Researcher: The target is sensor protein FixL: MQTAIDFQQLANAIGDAIIISDAGGRITFWNPAAERMFGFTQSEALGQSLDLIIPERLRGRHWDGYHKTMATGETRYGNDVLRVPAVDKNGRSMSIAFTVALLHSPQNELSGIVAVIRDETTRFQEDRLLRKRLAELEASAGA

The starting minibinder is: SEEEEKISEEEYKKLKSKLQVLREAAEYINTPEMKEAKKRYREKVAKKGLSKEERKEAFKEFLKEYAKIVLKYIDKRPELWNLEEELEEIANI

This is the structural model for those sequences.
Amino acid sequence: MQTAIDFQQLANAIGDAIIISDAGGRITFWNPAAERMFGFTQSEALGQSLDLIIPERLRGRHWDGYHKTMATGETRYGNDVLRVPAVDKNGRSMSIAFTVALLHSPQNELSGIVAVIRDETTRFQEDRLLRKRLAELEASAGA
Amino acid sequence: SEEEEKISEEEYKKLKSKLQVLREAAEYINTPEMKEAKKRYREKVAKKGLSKEERKEAFKEFLKEYAKIVLKYIDKRPELWNLEEELEEIANI
Repeated sequence: MQTAIDFQQLANAIGDAIIISDAGGRITFWNPAAERMFGFTQSEALGQSLDLIIPERLRGRHWDGYHKTMATGETRYGNDVLRVPAVDKNGRSMSIAFTVALLHSPQNELSGIVAVIRDETTRFQEDRLLRKRLAELEASAGA
Repeated sequence: SEEEEKISEEEYKKLKSKLQVLREAAEYINTPEMKEAKKRYREKVAKKGLSKEERKEAFKEFLKEYAKIVLKYIDKRPELWNLEEELEEIANI
């Protein structure tokens, strides 16, 4: 038998968070990695707005981009990795890296967006600490 | 005095650290306003006779101005959103 790919099992096994949202920005898929990363269970997240993981000050900016993408059928970044702040269930600030893809209905109408997300908070913080220390050392040595 | 000079050097190191935040932002945006701010700063510090304190104050004012310029574009530049809190801090030093 040809091994058919069980795409739900694949998405559930992947270590990066996978979130699907519909045309209105409501969560329709939330894998186990998203539960671990953001702290919301699947039952808590399904049907909710993506606002769950977006810092309040960024929500307007995010929704402007989301609605433009849904209206045009194109993303500004294509397959590029986006790096932005996020927030978890407890209000902890995060830095995430993600890519998005557009999903279409059988009628070829834009039906949603899938995001594949990696938590880069530690890498981001360490990189900034190192850059700051290098700049301070260069200031000391630049006499 | 020796303690005044040591404190001034520590303040300068902190300002150079803040410059690094602006350098990171410049990886994603480089507008005519940003270029003009750098030009004005370079012209100001090229004058002979500036004291250490005058140079430090000019540098501090440059950092504030540059951060404010970058923040004007923040809404449409997601690449900068991780830096926004630090940019706001710099704009208010």

All structures and binding effects discussed here are computed, not measured.

What does the binder mutant E24H+D75L+E79D do?

Modeller: It comes out far behind the starting design in the prediction. Binder E24 in helix 1 and D75 in a loop normally form salt bridges with target R131 and R61, while E79 in helix 4 rests against target Y77. The mutant cannot be placed reliably, so lost charge pairing is only a plausible cause.

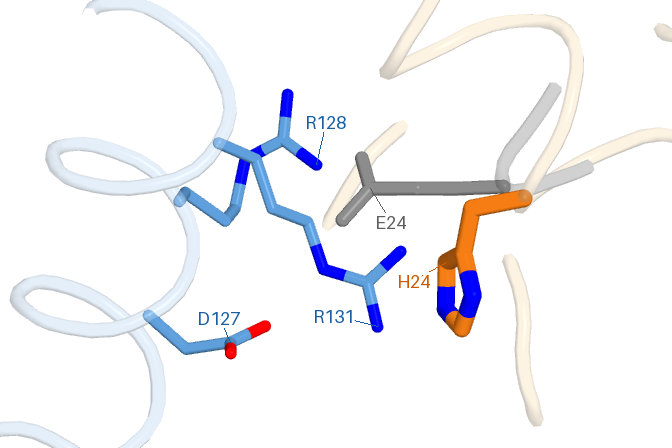
E24H is overlaid on the earlier pose near target D127, R128 and R131, with the old side chain gray, the new one orange and target residues blue. The close-ups each come from a single predicted structure, whose polar contacts are dashed; the description keeps to bonds found in a majority of the models.

Researcher: What about E4D+R55K+N82T+N92S?

Modeller: Predicted affinity is much lower. Of these binder positions, only N82 in helix 4 has steady contacts, hydrogen bonding to target S95 and lying against V84, P85 and F124. Branched threonine may fit poorly there, but no dependable structure confirms it.

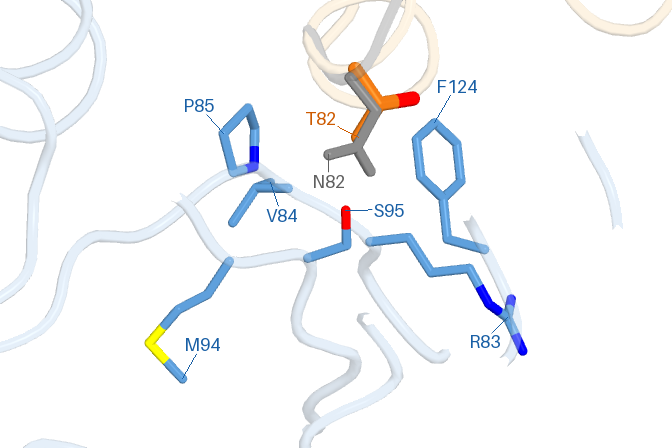
N82T is shown with target V84, P85, S95 and F124.

Researcher: And S17Y+Q20H, in helix 1?

Modeller: This mutant is predicted to bind more tightly and becomes the incumbent. Where serine only grazed the target, Y17 lies along target R131, K132 and A135 and hydrogen bonds to R128. Position 20 shifts from target R131 to A135 and hydrogen bonds to E138. Rings offering both surface and polar groups seem to suit this charged helix, even though binder E27 loses its bridge to R131.

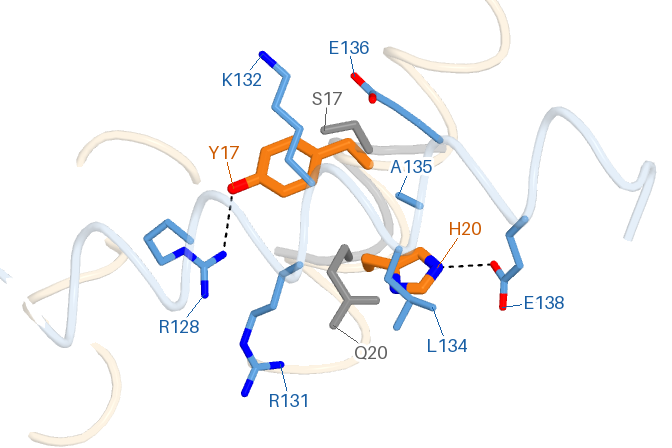
S17Y+Q20H is shown with target R128, R131, K132, A135 and E138.

Researcher: How does K76A+R77W+P78F fare?

Modeller: It is far inferior by the score. Binder loop residues K76 and R77 have no steady contacts, and P78 only brushes target Y77, R83 and V84. Lost contacts explain little, and the mutant's placement is uncertain. Bulky rings might disturb the turn into helix 4.

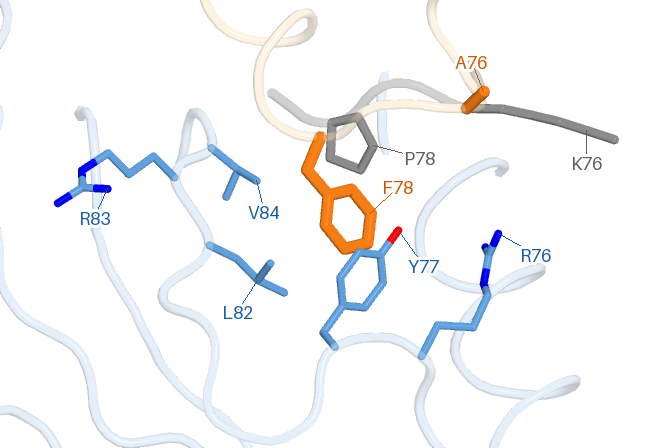
P78F and K76A are shown with target R76, Y77, R83 and V84.

Researcher: What happens with K16Y+Y17F+N82D+E86D?

Modeller: It is predicted to bind much more weakly. Binder Y16 adds contact with target E138, and D86 keeps the bridge to target R128. However, F17 lacks the hydroxyl for bonding to R128, D82 loses the hydrogen bond to target R83's backbone, and binder E24 no longer pairs with R128. These polar losses may outweigh the added packing.

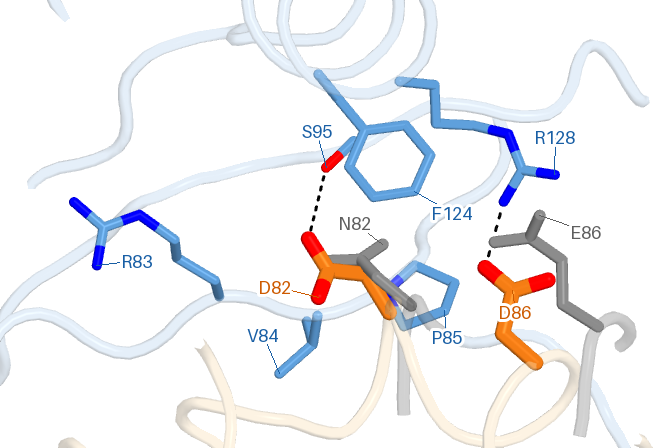
N82D and E86D are shown with target R83, S95, F124 and R128.

Researcher: And K16L+N82R?

Modeller: That comes out behind in the prediction. In helix 1, L16 keeps contact with target A135 and A139 and adds E138. Binder R82 still bonds to target S95, but gives up V84 and the backbone bond to R83, whose positive charge is now nearby. Repulsion is possible, though neither mutation is tested alone.

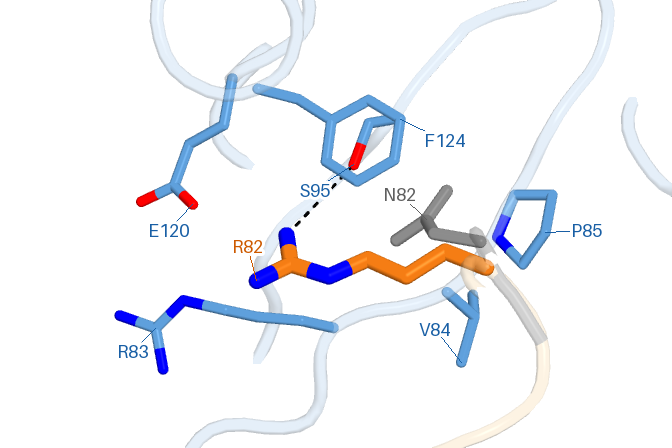
N82R is shown with target R83, P85, S95 and F124.

Researcher: What does K13A+E24D give?

Modeller: Lower predicted affinity. In helix 1, A13 still touches target E136. The shorter D24 pairs with target R131 but no longer R128, and binder Y17 also loses its bond to R128. Glutamate's extra reach may matter here.

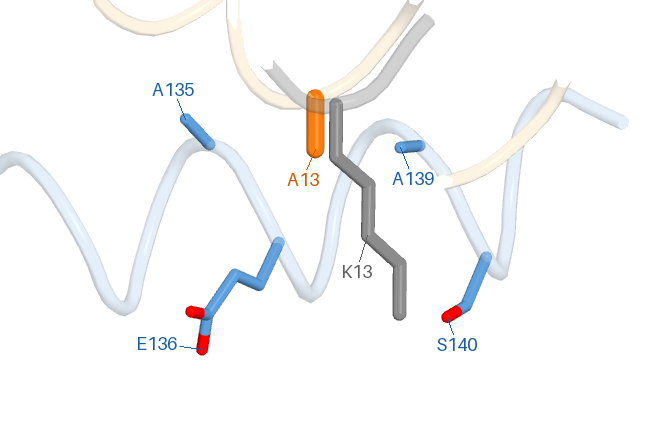
K13A is shown with target E136, A139 and S140.

Researcher: How about Y17F+R23K+K76E+N82T?

Modeller: It falls far behind in the prediction. Binder F17 loses the hydrogen bond to target R128, T82 those to target S95 and R83, and H20 its bond to target E138. A new backbone hydrogen bond between binder E76 and target R76 apparently cannot compensate. Position 23 stays out of contact.

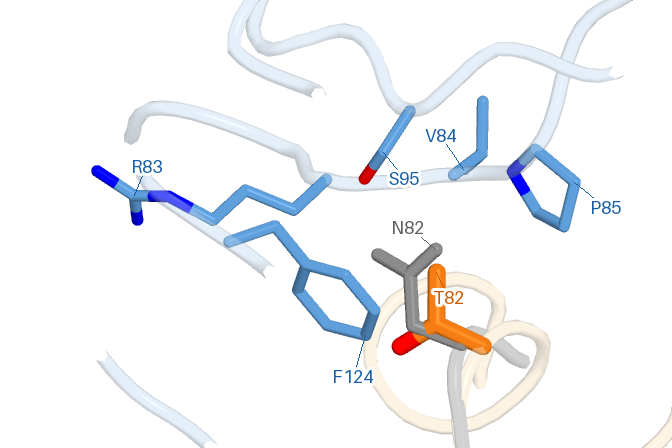
N82T is shown with target R83, V84, P85, S95 and F124.

Researcher: And K13H+E24Y+E84Q?

Modeller: Predicted binding is much weaker, with no trustworthy bound arrangement. The mutations neutralize binder E24, which pairs with target R128 and R131, and E84 in helix 4, which pairs with target R61. That probably costs attraction at both patches, although H13 could also alter the contact with target E136.

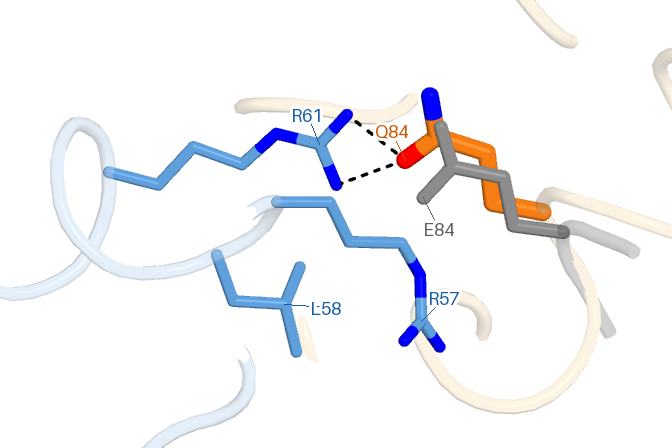
E84Q is shown with target R57, L58 and R61.

Researcher: What about K76E+N82D+E84D?

Modeller: By the score it is far inferior, and its position on the target is unresolved. Extra negative charge is evidently not enough, even against an arginine-rich surface. Shortening binder E84 may strain its bridge to target R61, and D82 lacks asparagine's side-chain hydrogen bond donor.

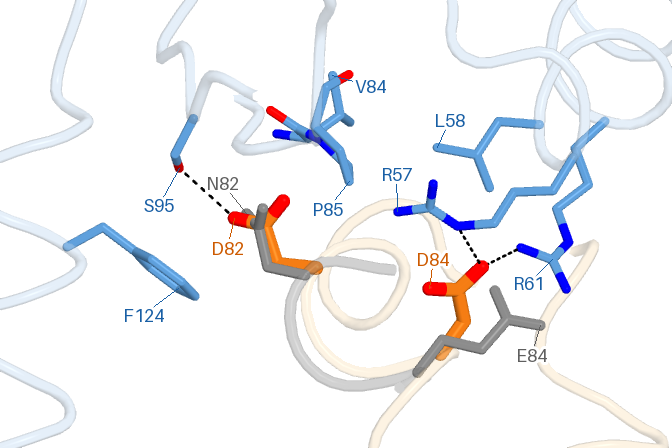
N82D and E84D are shown with target R57, R61, P85 and S95.

Researcher: How does K13A+N30D+R55K+N82R compare?

Modeller: It comes out ahead in the prediction, and all four mutations carry forward. Binder A13 keeps its contact with target E136, while D30 in a loop and K55 in helix 3 make no steady contacts. Binder R82 trades target V84 and the R83 backbone bond for packing against R83, retaining P85, F124 and S95. Both K13A and N82R appeared in losing mutants, and the contacts do not explain this gain.

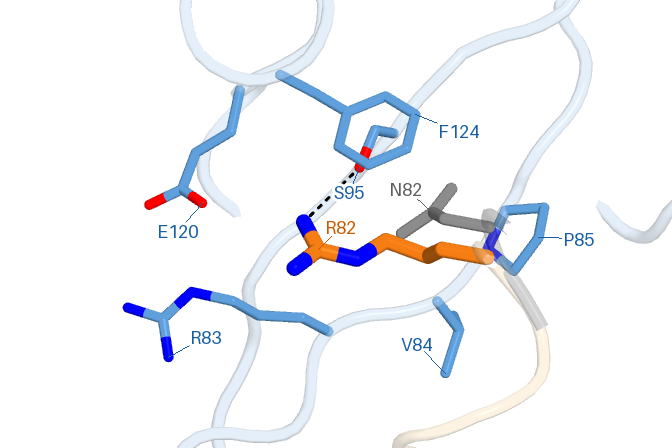
N82R is shown with target R83, V84, P85, S95 and F124.

Researcher: What does Y17I+H20Q do?

Modeller: Predicted affinity is far lower. Binder I17 touches target K132, A135 and E136 but loses R128 and R131. Binder Q20 merely skims the surface, giving up target L134 and the bond to E138. New salt bridges elsewhere do not rescue it, which suggests the ring pair fits this helix better.

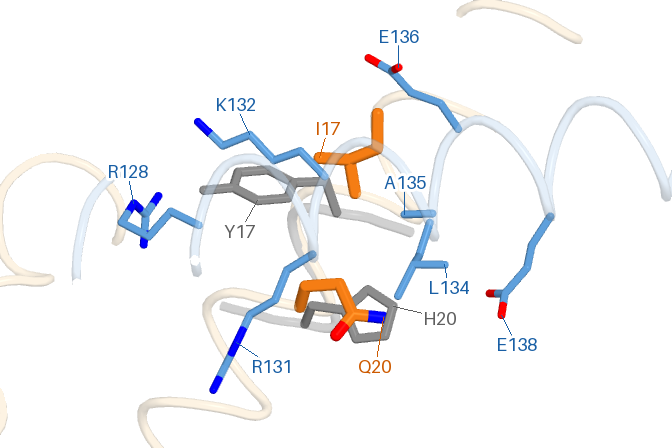
Y17I+H20Q is shown with target R128, R131, K132, L134 and E138.

Researcher: And A13H+I74R?

Modeller: It is inferior by the score. Binder H13 touches target E136 just as alanine does. In helix 3, I74 hardly reaches target R61, whereas R74 presses a like charge against it. Binder E88 also loses its bridge to target R57, so disruption of this basic patch is a reasonable explanation.

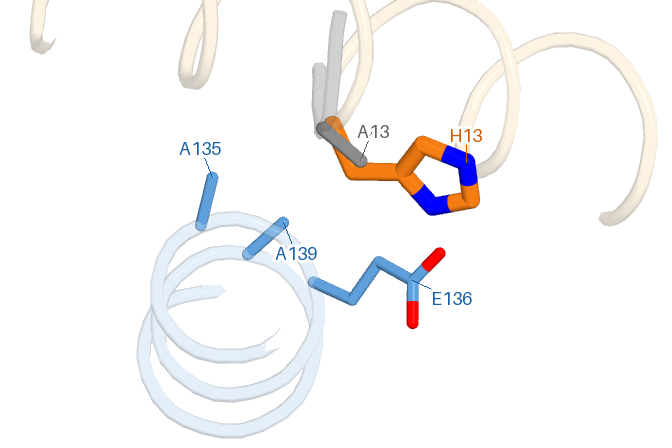
A13H is shown with target A135, E136 and A139.

Researcher: What happens with Y12L+K16L+K56R?

Modeller: Predicted affinity is higher, making this the incumbent. In helix 1, L12 keeps target A139 but drops tyrosine's contacts with A143. Binder L16 spreads from target A135 to E138 and A139, while R56 in helix 3 has no steady partner. Leucines plausibly suit this alanine-rich surface, but K16L also appeared in a losing mutant and cannot take sole credit.

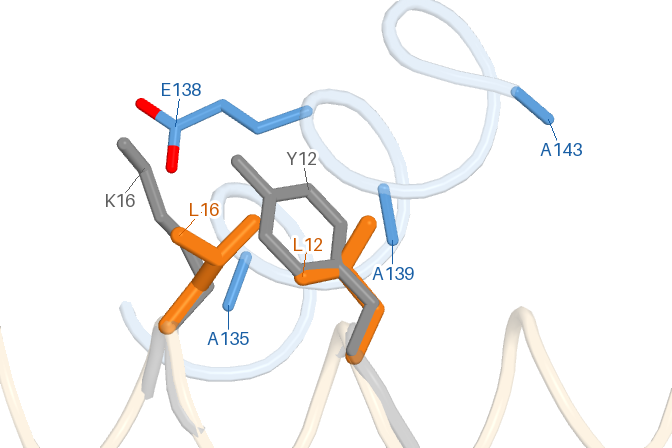
K16L and Y12L are shown with target A135, E138, A139 and A143.

Researcher: How about E24L+E84Y+E86Q+E88G?

Modeller: The prediction puts it far behind, without a reliable complex. Every replaced glutamate pairs with target arginine: E24 with R128 and R131, E84 with R57 and R61, E86 with R128, and E88 with R57. Neutral replacements probably remove much of the attraction, and glycine may also loosen helix 4.

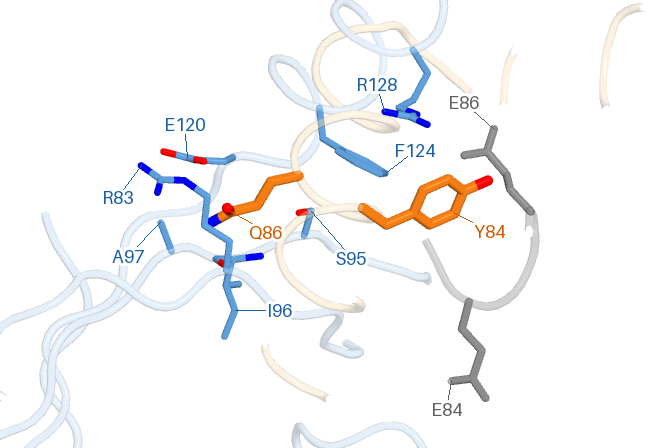
E84Y and E86Q are overlaid on the earlier pose, with target R83, S95, F124 and R128.

Researcher: And A13W+Y17W+H20Y+E86G?

Modeller: It is predicted to bind far more weakly. The incumbent's A13, Y17 and H20 sit against the target helix from R131 to E138, where larger rings may crowd. Binder G86 also cannot bridge to target R128. With no credible placement for the mutant, these remain inferences.

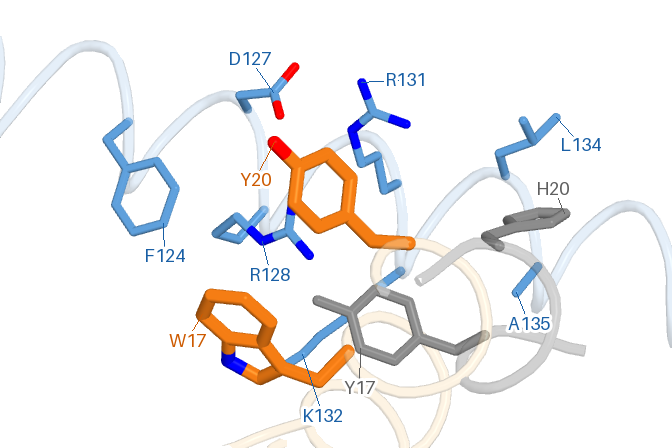
H20Y and Y17W are overlaid on the earlier pose near target R131, K132, L134 and A135.

Researcher: What does E9Q+P78T+R82S give?

Modeller: A mutant far inferior by the score, with no settled binding mode. Binder E9 in helix 1 touches target S140 and A143, P78 meets target Y77, and R82 covers target R83, P85 and F124. Small serine would probably leave that last patch poorly filled, though the effects cannot be separated.

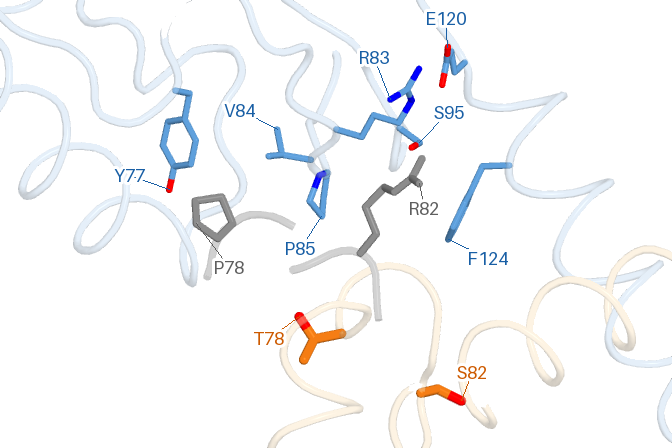
R82S and P78T are overlaid on the earlier pose near target Y77, R83, P85 and F124.

Researcher: How does E9D+E84K fare?

Modeller: Its predicted affinity is much lower. Binder D9 keeps the charge on a shorter side chain, but K84 reverses the charge facing target R57 and R61. Repulsion seems the likelier cause, although the bound geometry is uncertain.

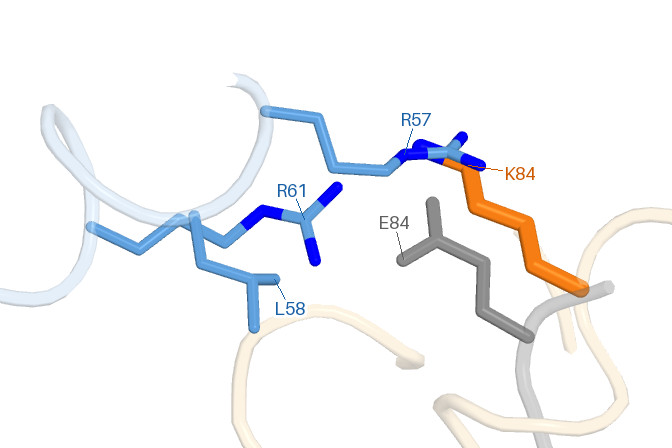
E84K is overlaid on the earlier pose near target R57, L58 and R61.

Researcher: And E84Q+E86L?

Modeller: It comes out behind in the prediction. Binder Q84 still lies against target R57 and hydrogen bonds to R61, but the salt bridges are gone. Binder L86 scarcely reaches target R128, glutamate's former partner. Neutral contacts appear to be an incomplete substitute for charge pairing.

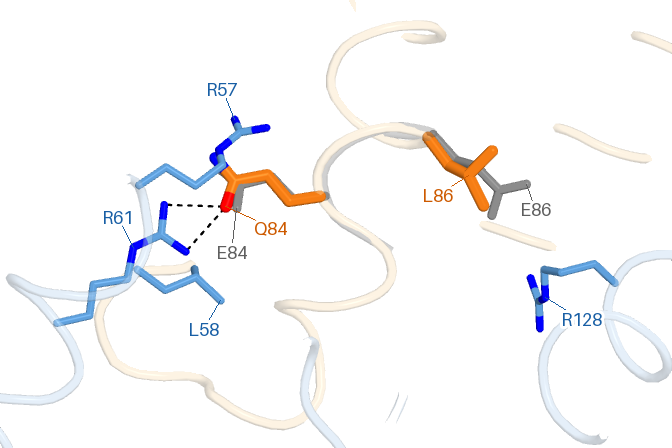
E84Q+E86L is shown with target R57, R61 and R128.

Researcher: Which design is best overall?

Modeller: The incumbent, carrying Y12L+K13A+K16L+S17Y+Q20H+N30D+R55K+K56R+N82R. It is predicted to bind far more tightly than the start, with a confidently modelled interface. Its sequence is: SEEEEKISEEELAKLLYKLHVLREAAEYIDTPEMKEAKKRYREKVAKKGLSKEEKREAFKEFLKEYAKIVLKYIDKRPELWRLEEELEEIANI

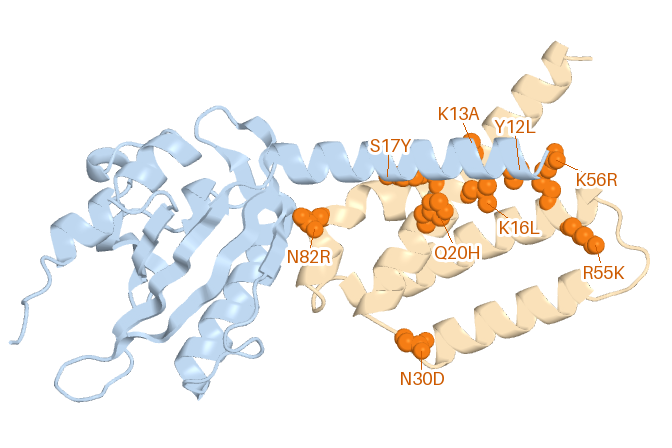
The whole complex shows the target in pale blue and the binder in pale orange, with side chains that differ from the start as orange spheres.

Researcher: What does this target want from a binder?

Modeller: The predictions favor acids placed to reach its arginines: binder E24 and E86 at the target's R128 and R131 patch, and binder D75, E84 and E88 at its R57 and R61 patch. Along the target's terminal helix, they favor the polar rings of binder Y17 and H20, with L12 and L16 against target alanines.

Binder W81 lies against target L58, R61, V84 and P85, though no mutant tests it. Nearby, the favored designs keep P78 and have asparagine or arginine at 82.

The predictions argue against neutralizing, shortening or reversing the paired acids, adding positive charge beside target R61, replacing the rings at 17 and 20, and putting threonine, serine or aspartate at 82. Because every mutant combines mutations, each single-position preference remains an inference.